Biochemist: What surface does this binder cover, and what are the starting sequences? I have the target as the PNT domain of the bovine transcription factor ETV6, and the design as a 94-residue minibinder.

Target: ALRMEEDSIRLPAHLRLQPMFWSRDDVAQWLKWAENEFSLRPIDSNTFEMNGKALLLLTKEDFRYRSPHSGDVLYELLQHILKQR

Starting binder: SDEIEEIAREILSFGAASGKLRRIARIAKDEREKYSPEDRKEIVRLLEKVRRRLAVVEAQGEGGADPDDLEALEEAARELKDFLFPILNAEPPQ

Backbone model:
Amino acid sequence: ALRMEEDSIRLPAHLRLQPMFWSRDDVAQWLKWAENEFSLRPIDSNTFEMNGKALLLLTKEDFRYRSPHSGDVLYELLQHILKQR
Amino acid sequence: SDEIEEIAREILSFGAASGKLRRIARIAKDEREKYSPEDRKEIVRLLEKVRRRLAVVEAQGEGGADPDDLEALEEAARELKDFLFPILNAEPPQ
Repeated sequence: ALRMEEDSIRLPAHLRLQPMFWSRDDVAQWLKWAENEFSLRPIDSNTFEMNGKALLLLTKEDFRYRSPHSGDVLYELLQHILKQR
Repeated sequence: SDEIEEIAREILSFGAASGKLRRIARIAKDEREKYSPEDRKEIVRLLEKVRRRLAVVEAQGEGGADPDDLEALEEAARELKDFLFPILNAEPPQ
């Protein structure tokens, strides 16, 4: 498309890796970033205690089950990140 | 050169493969050196099931897929996903 700006999502530098390469710690940091960036309710770090490969296997329903308040937002953020690469 | 790669490539070649299914197949292929011999056999079986179900849907053409066949494909995809999840998430935490 002709939108020249970066997508509306800007990740911290240490999360520029494709999500497939994210460690468990990277996923936790991504949750913290999303929480702050989108003013979400606090997300327990144990909500997605997994690495990026496992995270990518989760469906939207899995996100909703694990995080009823923020799951949809988190899922959409992940899809946007995947699309940027 | 190996069976998982070949089956995954076949799955990825179908136009009917959804983005989610493509992601599952790609991950299964890319992580194949991680699998035990027992896990490899089961993953091959599950990938073959997905491939067969996908071929049925593909043969039905533009937008005409039988709901029962779509459900069977989704079930096969879910079974593969559920098998892969604990394998991929086995890294010990820090």

Structural biologist: It covers a patch of helices and connecting loops, where leucine, methionine and alanine side chains lie among polar and charged ones. Every structure and binding effect here is computed, so treat each as a plausible estimate and none as a measurement. Each mutant is compared with the template, the best design up to that point.

Biochemist: Does K81Y/N89W make the binder stick better to the target?

Structural biologist: No, predicted binding is worse. Both positions are on binder helix 4. In the template, K81 rests against target L57 and forms a salt bridge with target D62, while N89 touches target M50 and A54 and hydrogen bonds to target R24 and the N51 backbone. The mutant has no reliable placement on the target, and the two mutations' effects cannot be separated.

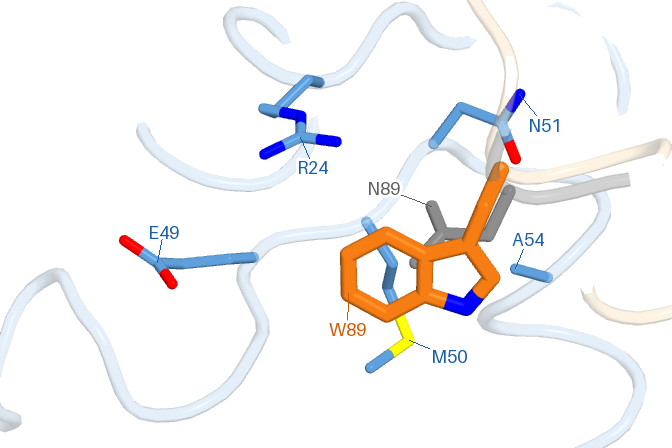
N89W near target R24, M50, N51 and A54, with the old side chain gray, the new one orange and target residues blue. Throughout, dashed lines are the polar contacts of just the one model drawn; the description keeps to bonds found in a majority of the models.

Biochemist: What is the expected outcome of L84F relative to the template?

Structural biologist: Binding is likely impaired. L84, on helix 4, only grazes target L57. A larger ring may fit poorly there, but the mutant complex is too uncertain to show a cause.

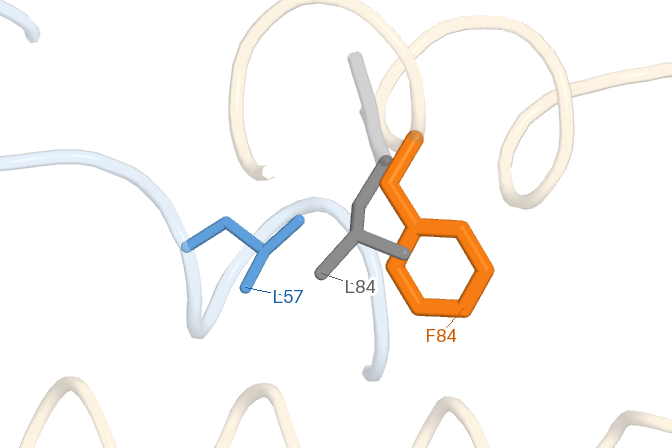
L84F beside target L57.

Biochemist: What's the verdict on F85W/N89S?

Structural biologist: Unfavourable, with weaker predicted binding. F85, on helix 4, sits against a hydrophobic cluster of target M50, A54, L57 and L58. Tryptophan may crowd it, and serine may be too short for the hydrogen bonds of N89. With no dependable structure, either or both could be responsible.

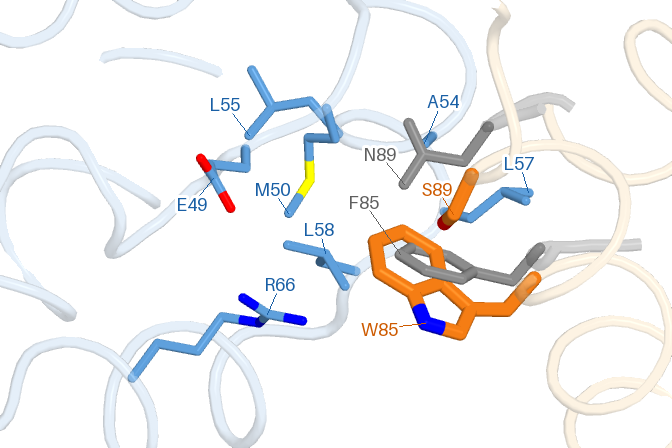
F85W/N89S with target M50, A54, L57 and L58.

Biochemist: How does binding shift, if at all, with E91T?

Structural biologist: It hardly shifts in the prediction. E91, in the loop after helix 4, just brushes target R24, whereas threonine packs against it and forms a hydrogen bond. Elsewhere, binder K20 gains hydrogen bonds to the target backbone, but those from binder R23 to target Q79 and binder L88 to target N51 disappear. The changes may cancel, and the template stays.

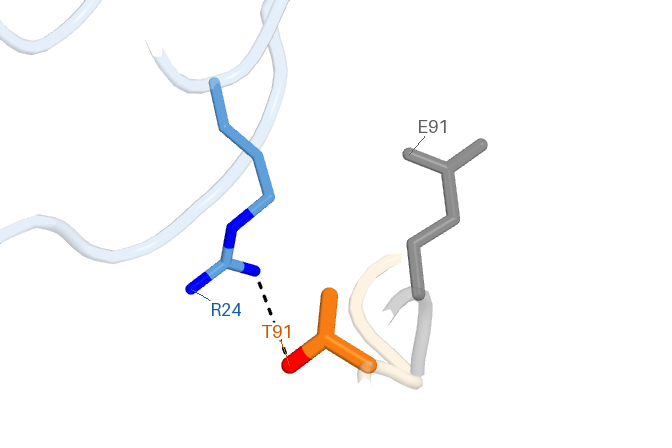
E91T near target R24, with the old binder laid onto the new pose.

Biochemist: Would E31Q/F85V make binding worse or better?

Structural biologist: Worse, by the prediction. Glutamine removes the charge that lets E31, on helix 2, form a salt bridge with target K53, and valine offers less hydrophobic surface than F85. Either could matter, but no trustworthy complex emerges to tell them apart.

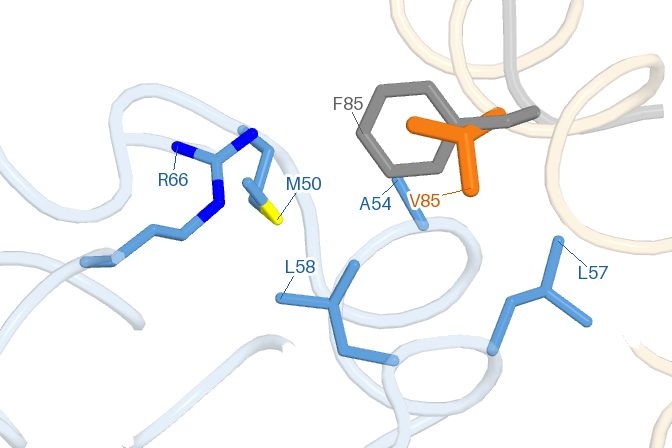
F85V with target M50, A54, L57 and L58.

Biochemist: Does F85S improve binding?

Structural biologist: No, it is expected to weaken it, and the binder's position becomes uncertain. This mutation isolates position 85. A small polar side chain presumably cannot replace a ring that covers target M50, A54, L57 and L58.

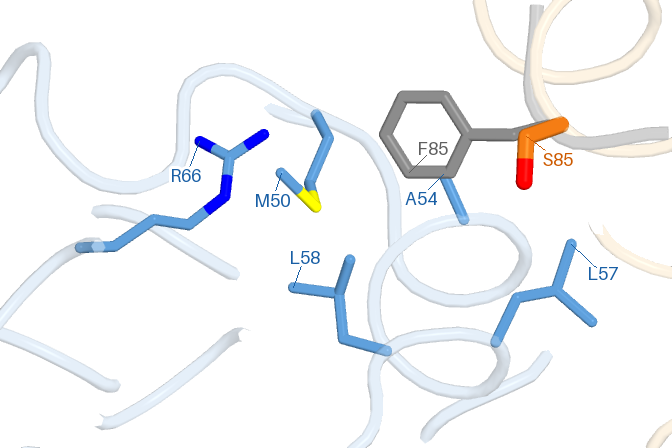
F85S with target M50, A54, L57 and L58.

Biochemist: Does I24R/F85V help the binder stick?

Structural biologist: No, computed binding is worse. Binder I24, on helix 2, lightly touches target L57. The pair puts a charge near that leucine while removing the ring at 85. Both are plausible liabilities, though the mutant's contacts cannot be read with confidence.

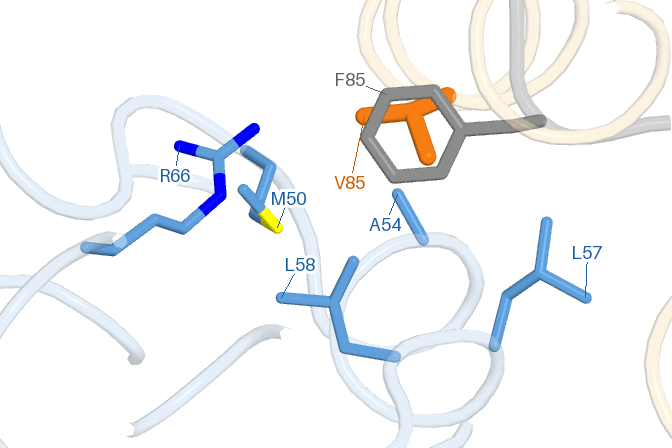
F85V near target M50, A54, L57, L58 and R66.

Biochemist: What should I expect from E91M?

Structural biologist: Likely a large improvement, and this mutant becomes the template. Where glutamate barely reaches target R24, M91 lies against target K53 and makes a backbone hydrogen bond to target N51. Binder P93 also gains contacts with target S23 and K53, and binder E31 with target M20, although N89 loses a backbone hydrogen bond to target R24. Methionine suits the hydrocarbon stem of a lysine, and I infer that it helps settle the binder's tail onto the target.

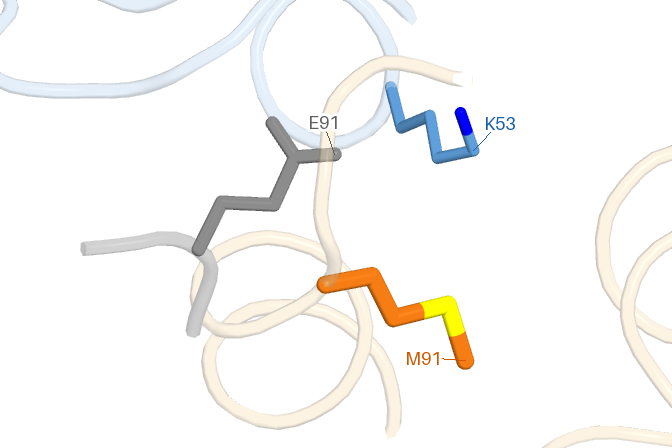
E91M beside target K53, with the old binder laid onto the new pose.

Biochemist: And the verdict on E31N?

Structural biologist: Neutral, with predicted binding about the same, so it is not kept. In this template E31 touches target M20 and K53, while asparagine touches only K53. Binder I27 and L88 gain packing as R23 and K81 lose some. The negative charge at 31 appears dispensable.

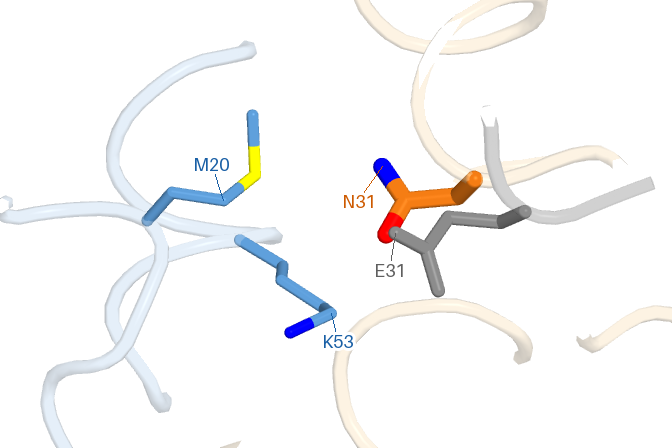
E31N with target M20 and K53.

Biochemist: Which way, if any, does binding move with K81Y?

Structural biologist: Sharply downward in the prediction. K81 lies against target L57 and T59 and pairs with the charge of target D62. Tyrosine packs against target L57 and L58 and hydrogen bonds to D62 and the L57 backbone, but cannot form the salt bridge. That suggests neutral hydrogen bonds are a poor substitute for the charge pair here.

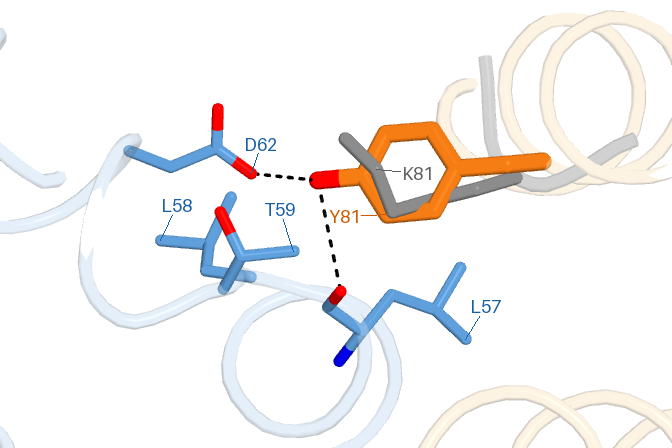
K81Y with target L57, L58, T59 and D62.

Biochemist: Would N89Q be worse or better?

Structural biologist: Far worse, as modelled, with no convincing bound arrangement. N89 fits against target M50 and A54 while hydrogen bonding to the target N51 backbone. Glutamine carries the same amide one carbon farther out, so exact reach probably matters.

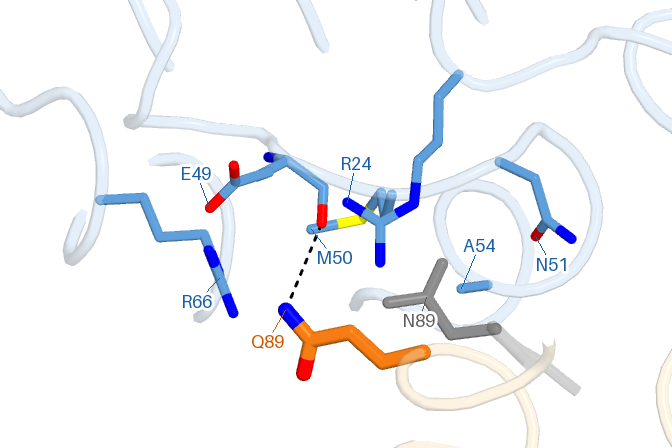
N89Q near target R24, M50, N51 and A54.

Biochemist: Does N89V improve binding?

Structural biologist: No, predicted binding is far worse. Valine only skims target R24, E49, M50 and A54, and the hydrogen bond to the target N51 backbone is gone. Binder R23 also loses its bond to target Q79. Taken with glutamine, this suggests the site needs both the polarity and the length of asparagine.

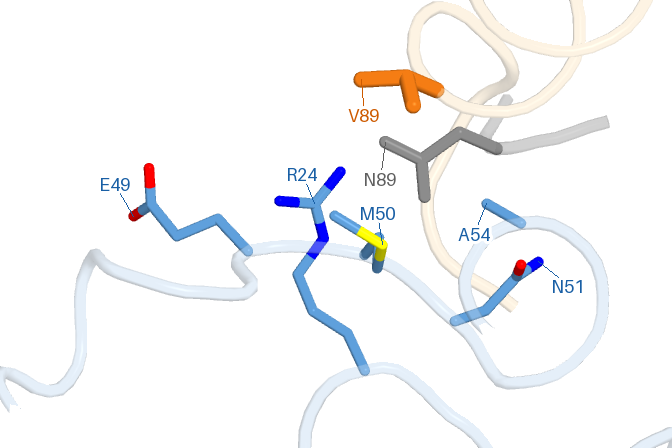
N89V near target R24, E49, M50, N51 and A54.

Biochemist: Does I27L/E31N make the binder stick better?

Structural biologist: Yes, predicted binding improves, and both mutations enter the template. On helix 2, I27 touches only target M20, whereas leucine also reaches target L56 and L57. N31 keeps the contact with target K53 and gives up M20. Since E31N alone is neutral on the same template, the leucine's wider hydrophobic contact is the likelier cause, though the two may cooperate.

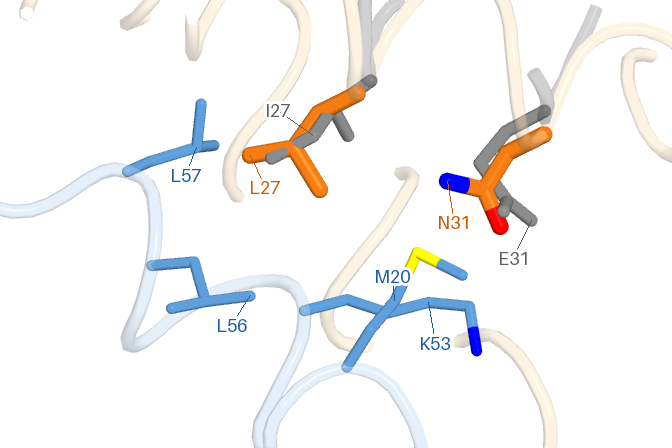
I27L/E31N with target M20, K53, L56 and L57.

Biochemist: What is the expected outcome of K20D?

Structural biologist: Likely improved, and it is carried forward. Binder K20, on helix 2, simply leans on target T59. Aspartate keeps that contact, packs against target Y75, and hydrogen bonds to Y75 and the target K60 backbone. A short carboxylate can accept hydrogen bonds where lysine cannot, which may explain the gain. Binder R23 also adds a bond to the target L58 backbone, and binder I24 and L84 now pack against target L57.

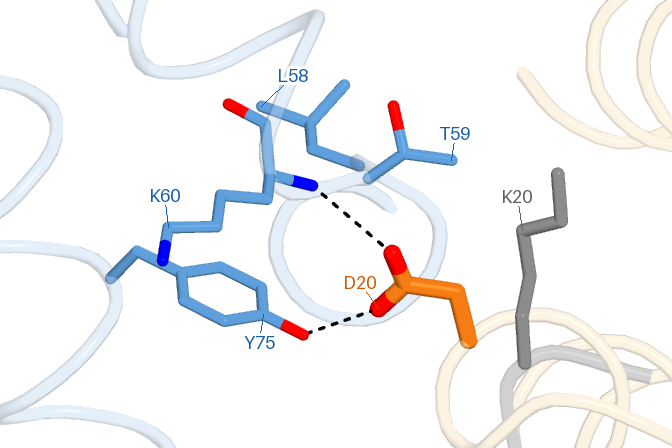
K20D with target L58, T59, K60 and Y75.

Biochemist: What's the verdict on D30Y?

Structural biologist: Neutral, with computed binding essentially unchanged. D30, on helix 2, has no consistent target contact. Tyrosine reaches target M20, but binder Q94 loses touch with target F21, perhaps offsetting it. The template stays.

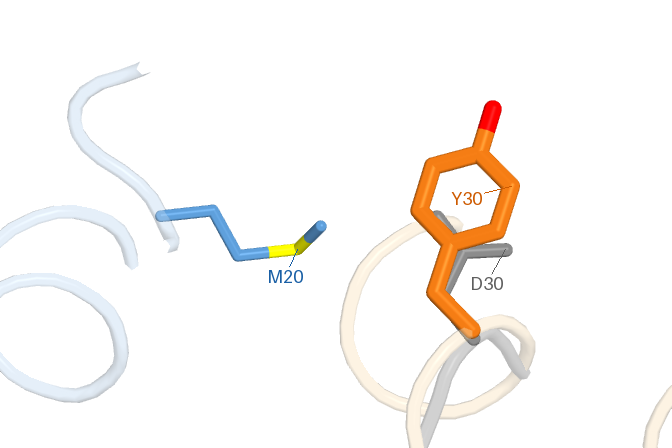
D30Y beside target M20.

Biochemist: How does binding shift with N31I/E48R?

Structural biologist: It is not predicted to shift appreciably, and neither mutation is kept. Isoleucine at 31 rests against target K53 as asparagine does. Position 48, on binder helix 3, makes no lasting target contact with either side chain.

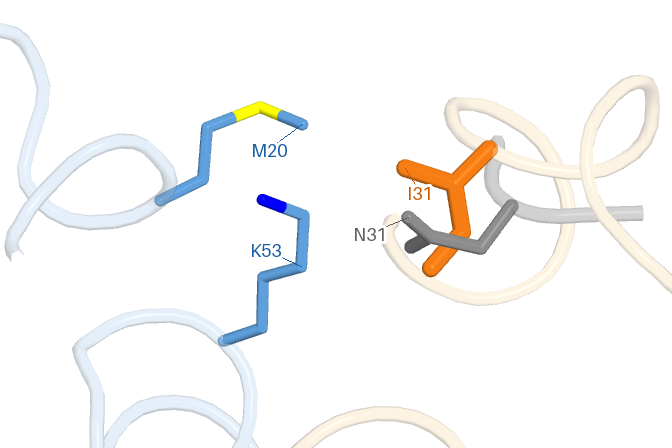
N31I with target M20 and K53.

Biochemist: Which design ranks best overall?

Structural biologist: The one carrying K20D/I27L/E31N/E91M. It is predicted to bind far better than the start, and its interface is modelled with confidence.

Final binder: SDEIEEIAREILSFGAASGDLRRIARLAKDNREKYSPEDRKEIVRLLEKVRRRLAVVEAQGEGGADPDDLEALEEAARELKDFLFPILNAMPPQ

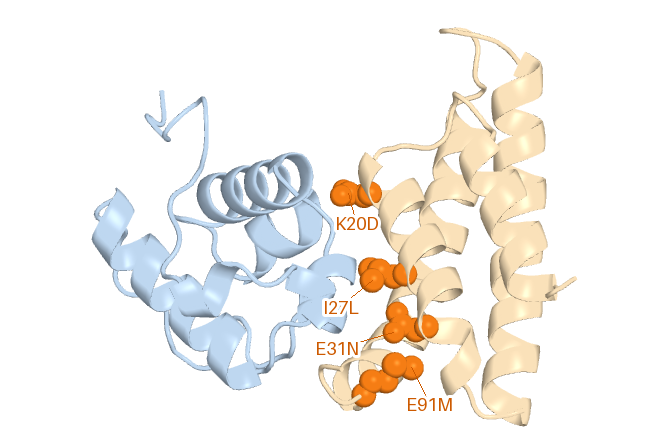
The whole final complex, with the target pale blue, the binder pale orange and the side chains that differ from the start as orange spheres.

Biochemist: So what does this target want from a binder?

Structural biologist: The predictions favor hydrophobic cover around target L57, supplied by binder helices 2 and 4, with well-placed polar groups around it. On helix 4, they favor phenylalanine at 85 over target M50, A54, L57 and L58, lysine at 81 to pair with target D62, and asparagine at 89 to meet the target N51 backbone. On helix 2, they favor aspartate at 20 for target Y75 and the K60 backbone, and probably leucine at 27 for target L56 and L57. In the tail, they favor methionine at 91 against target K53.

Binder positions 30, 31 and 48 appear more tolerant. The changes to avoid, by these predictions, are trading the charge at 81 for tyrosine, enlarging L84 to phenylalanine, removing the ring at 85, and making 89 longer or nonpolar.